Interviewer: The binder covers a mostly helical surface of shikimate kinase, where glutamates and arginines surround small hydrophobic patches.

The target sequence is: MSQPATDHGRPTTDRLFLMGYRGTGKSTVARLVAEGLDWEHVDADDEVERVAGKAIRDLFAEQGEPAFRDLEERVVAELALRQKTVVALGGGAVLRPANRECLKQAGPVVWLTAAPDTIAKRLEQDASTASRRPSLTGGSVLEEIVEVLAVREPLYRECATLVVDTEGKSAPQVAAEILSNLTHA

The starting design, a 94-residue minibinder, is: MSEEEFRRRVRRFLRNIFREILKERTGYEVSREEDELIEAAVDLIEEDPEAAREFAIIVSDFADSLNSDRDPEEAREFAREAFERIRRALERRR

How is each mutant judged?

Designer: Against the reference, meaning the best design so far. All structures and outcomes are computed, by modelling and comparing interfaces, and none is measured.

Interviewer: What happens with E to R at binder position 24 and S to V at position 60?

Designer: Predicted affinity decreases sharply. In the reference, binder E24 hydrogen-bonds to target S140, while binder S60, on helix 3, lies against target L95 and hydrogen-bonds to target R152. Valine lacks serine's hydroxyl, which may matter, but the mutant cannot be placed reliably.

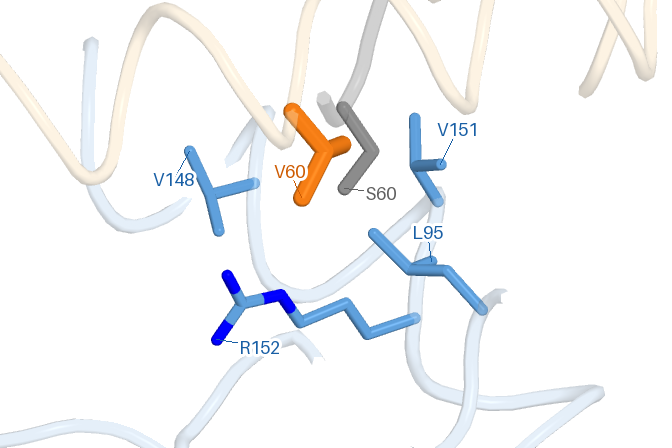
S to V at position 60, with the old side chain gray, the new one orange, and target L95, V148, V151 and R152 blue. Dashes in these pictures mark polar contacts in a single prediction; a bond that most other predictions lack is treated as absent in the text.

Interviewer: And I to E at position 57 with S to D at position 60?

Designer: This is a far poorer predicted binder. Both original residues rest against target L95, and burying carboxylates beside a leucine is probably costly, though the new binding geometry is uncertain.

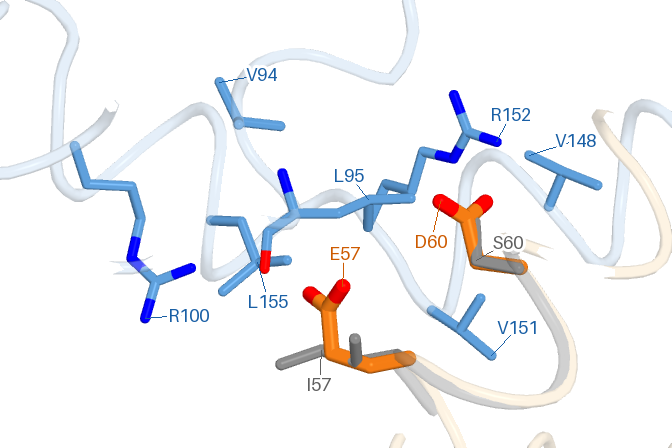
S to D at position 60 and I to E at position 57, overlaid on the reference pose near target L95, R152 and L155.

Interviewer: What about D to H at position 61 and F to L at position 78?

Designer: Predicted binding is essentially unchanged, so the reference stays. Binder D61 forms a salt bridge with target R69 but sits near the like-charged target E65. Histidine touches both and hydrogen-bonds to the glutamate. Binder L78 loses the phenylalanine's contact with target F60 and A61, so a gain and a loss may cancel.

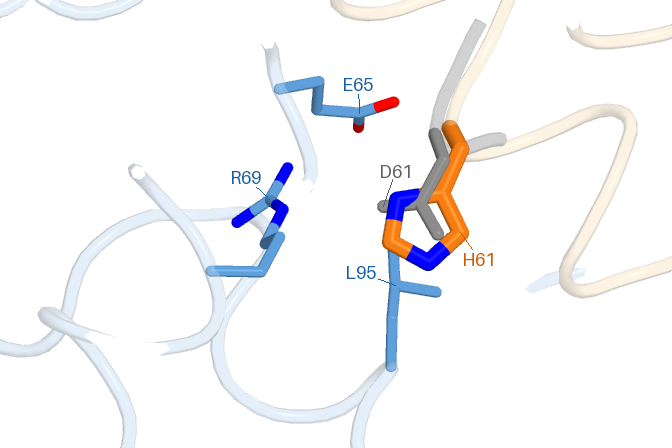
D to H at position 61, with target E65, R69 and L95.

Interviewer: Take F to T at position 6, R to Q at position 9 and R to F at position 25.

Designer: Together they are predicted to impair binding. Along helix 1, binder F6 covers target V151 and P154, binder R9 touches target A150, and binder R25 pairs with target E144. Losing any of these could hurt, but the model gives no dependable picture of the replacements.

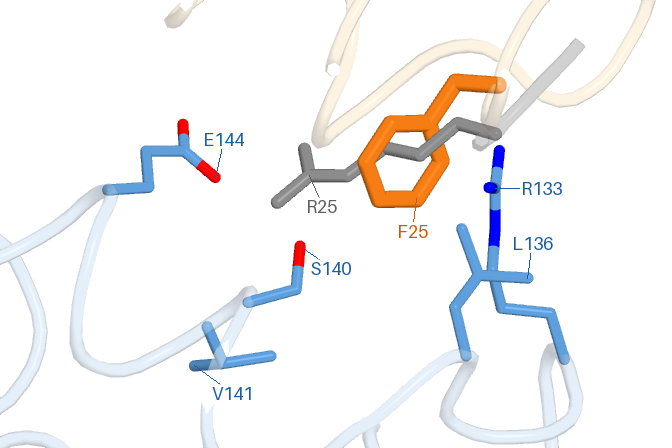
R to F at position 25, overlaid on the reference pose near target L136 and E144.

Interviewer: How about R to W at position 53 and A to N at position 63?

Designer: The mutant is less likely to bind. Tryptophan cannot keep binder R53's salt bridge to target E158, and asparagine adds bulk where binder A63 grazes target E144 and V148. With the placement uncertain, either explanation is tentative.

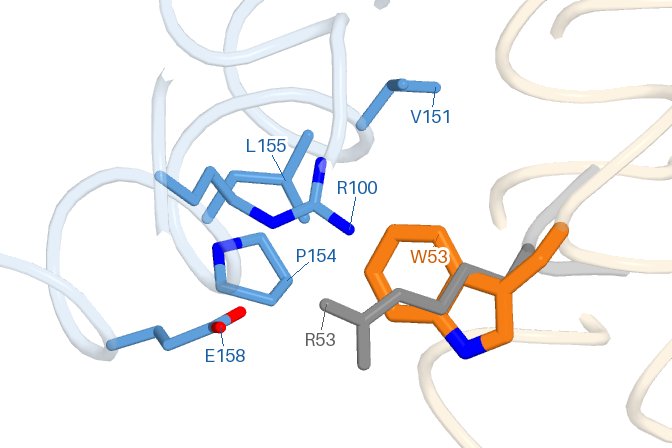
R to W at position 53, with target R100, L155 and E158.

Interviewer: What of S to Q at position 68 and D to A at position 69?

Designer: Predicted affinity increases greatly, and this becomes the reference. Binder S68 simply rests on target R57, whereas both new residues make backbone hydrogen bonds with it, and binder Q68 also reaches target F60. That fit seems to outweigh losing binder D69's salt bridge to target R133.

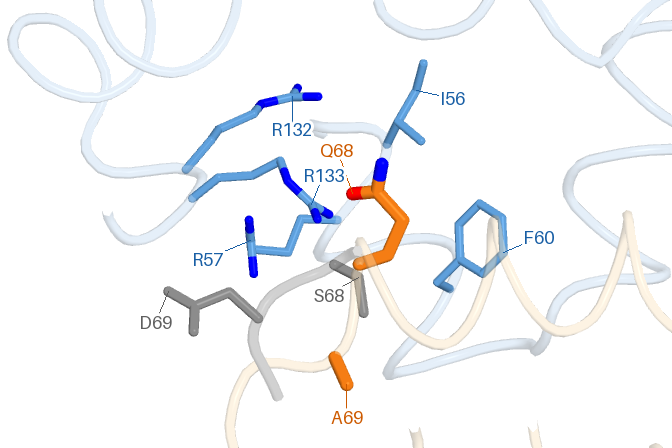
S to Q at position 68 and D to A at position 69, with target R57, F60 and R133.

Interviewer: And M to S at position 1 with F to A at position 13?

Designer: They are predicted to improve binding, and both are kept. Binder S1 lets go of target A150, and binder A13 retains little of the ring's packing on target E147, V148 and V151. However, binder N16 and I17 now lie against target E147, and binder R9 pairs with target E153. Less bulk may let helix 1 settle better.

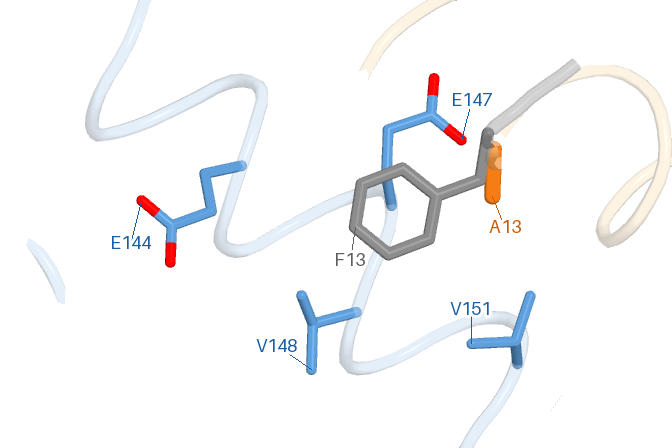
F to A at position 13, with target E147, V148 and V151.

Interviewer: Consider R to N at position 12, D to I at position 61 and S to R at position 65.

Designer: This is expected to be a much weaker binder. The salt bridges from binder R12 to target E147 and from binder D61 to target R69 disappear, and position 65 shifts from target F60 to E65. Helix 1 also loses some of its recently gained contacts, so the cause may be shared.

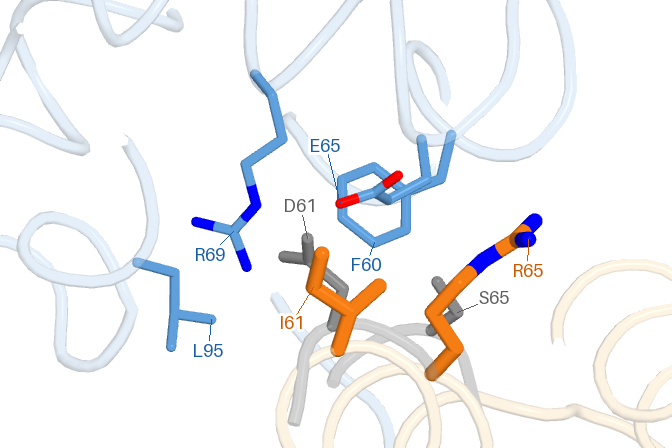
D to I at position 61 and S to R at position 65, with target F60, E65 and R69.

Interviewer: What about R to E at position 53, with D to S at positions 61 and 64?

Designer: Predicted affinity decreases steeply, and no reliable pose emerges. Serine cannot reproduce binder D64's salt bridges to target R69 and R152, or binder D61's pairing. Binder E53 would also face target E158, so lost charge complementarity is a plausible cause.

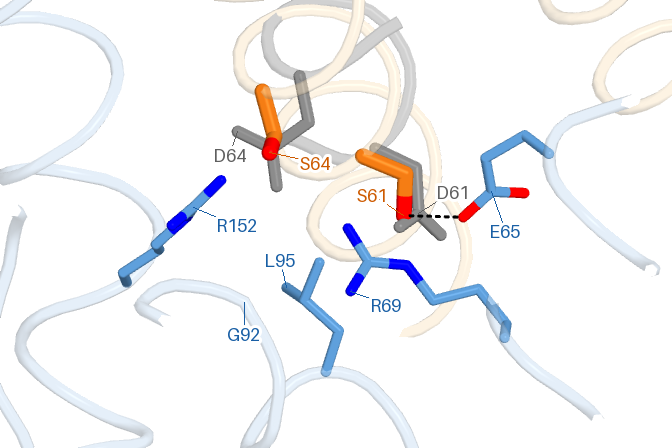
D to S at positions 61 and 64, with target E65, R69 and R152.

Interviewer: And I to V at position 57, D to L at position 61 and E to D at position 74?

Designer: It is about equally likely to bind, and the reference stands. Binder V57 nearly loses target L95, while binder L61 trades its salt bridge for packing on target R69 and L95, perhaps compensating. Position 74 still touches target A61.

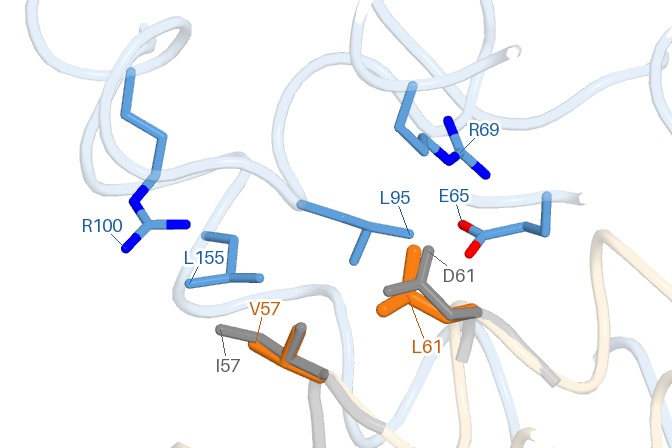
D to L at position 61 and I to V at position 57, with target R69, L95 and L155.

Interviewer: How do A to K at position 13 and R to Y at position 25 fare?

Designer: They are predicted to impair binding severely. Binder K13 gains a salt bridge to target E147, but binder R12 loses its own. Binder Y25 lies on target V141 and I145, giving up the pairing with target E144. The added packing apparently cannot replace the arginines' interactions.

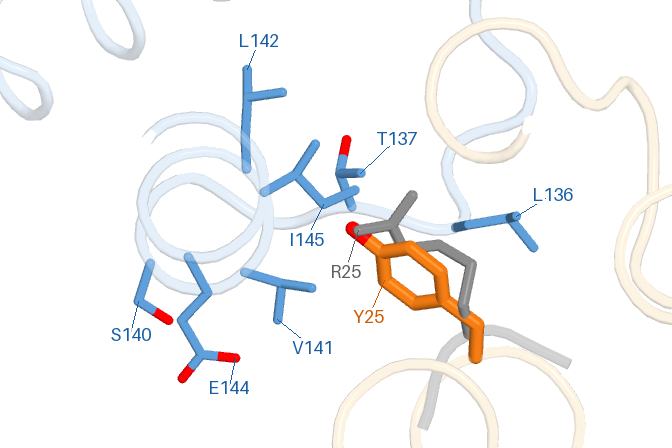
R to Y at position 25, with target V141, E144 and I145.

Interviewer: Take R to L at position 12, R to Q at position 25 and R to M at position 53.

Designer: That is a poorer predicted binder. The arginines pair with target E147, E144 and E158 respectively, and their neutral replacements cannot. Binder M53 does meet target L155, but binder I57 slips off target L95.

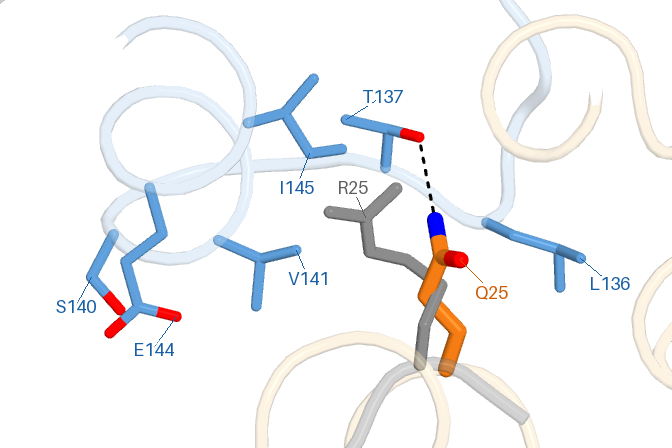
R to Q at position 25, with target L136, V141 and E144.

Interviewer: What about E to N at position 24, D to G at position 61 and A to R at position 69?

Designer: This mutant is more likely to bind and becomes the reference. Binder N24 now only brushes target S140, and position 69 has no stable contact just before or after the change. Glycine gives up the bridge to target R69 but removes a negative charge beside target E65. Helix 3 may sit better, since binder A56, N67 and Q68 gain packing on target V151, R22 and I56 respectively.

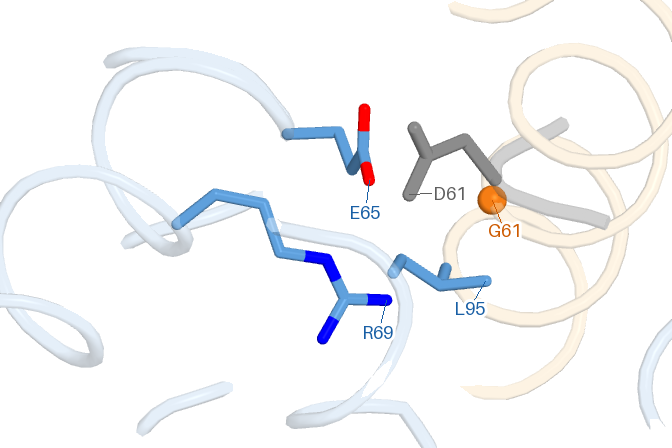
D to G at position 61, with target E65, R69 and L95.

Interviewer: And I to H at position 21, N to E at position 67 and E to L at position 81?

Designer: Predicted affinity decreases. Binder N67 hydrogen-bonds to target R22 and E144; glutamate pairs with the former but probably repels the latter. Binder L81 loses contact with target P66 and the backbone of target E65, while binder H21 keeps the isoleucine's partners.

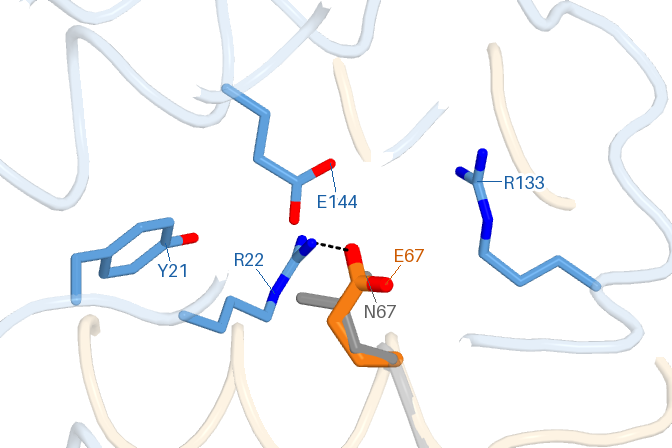
N to E at position 67, with target R22 and E144.

Interviewer: What happens with R to Y at position 12 and R to N at position 25?

Designer: A much weaker binder is expected. Binder Y12 only skims target E147, and binder N25 no longer holds target S140, V141 or E144. Again, this acidic stretch seems to prefer positive partners.

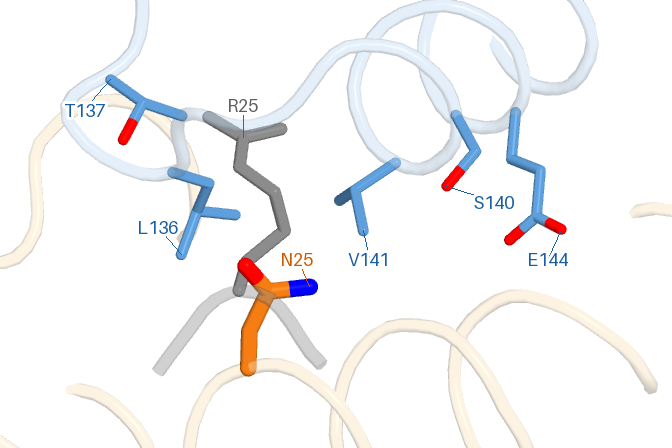
R to N at position 25, with target S140, V141 and E144.

Interviewer: Which design ranks highest overall?

Designer: The one carrying S1, A13, N24, G61, Q68 and R69, a far better predicted binder than the start, with a confidently modelled interface.

Its sequence is: SSEEEFRRRVRRALRNIFREILKNRTGYEVSREEDELIEAAVDLIEEDPEAAREFAIIVSGFADSLNQRRDPEEAREFAREAFERIRRALERRR

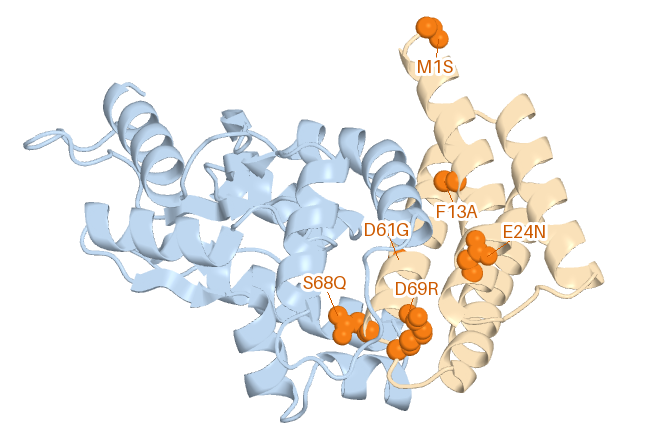
The final complex, with the target pale blue, the binder pale orange and side chains that differ from the start as orange spheres.

Interviewer: What does this target want from a binder?

Designer: The mutations come in groups, so individual roles are inferred. The predictions favor arginines at binder positions 12, 25 and 53, facing target E147, E144 and E158, and an aspartate at 64 between target R69 and R152. They favor neutral polar side chains at binder S60, N67 and Q68, while binder F6, V10, I57 and F78 cover hydrophobic patches around target V151, L95 and F60. Small residues suit positions 13 and 61, although 61 also tolerates histidine or leucine. The predictions disfavor neutralizing those arginines, putting valine or aspartate at 60, and placing an acid beside target E144 or E158.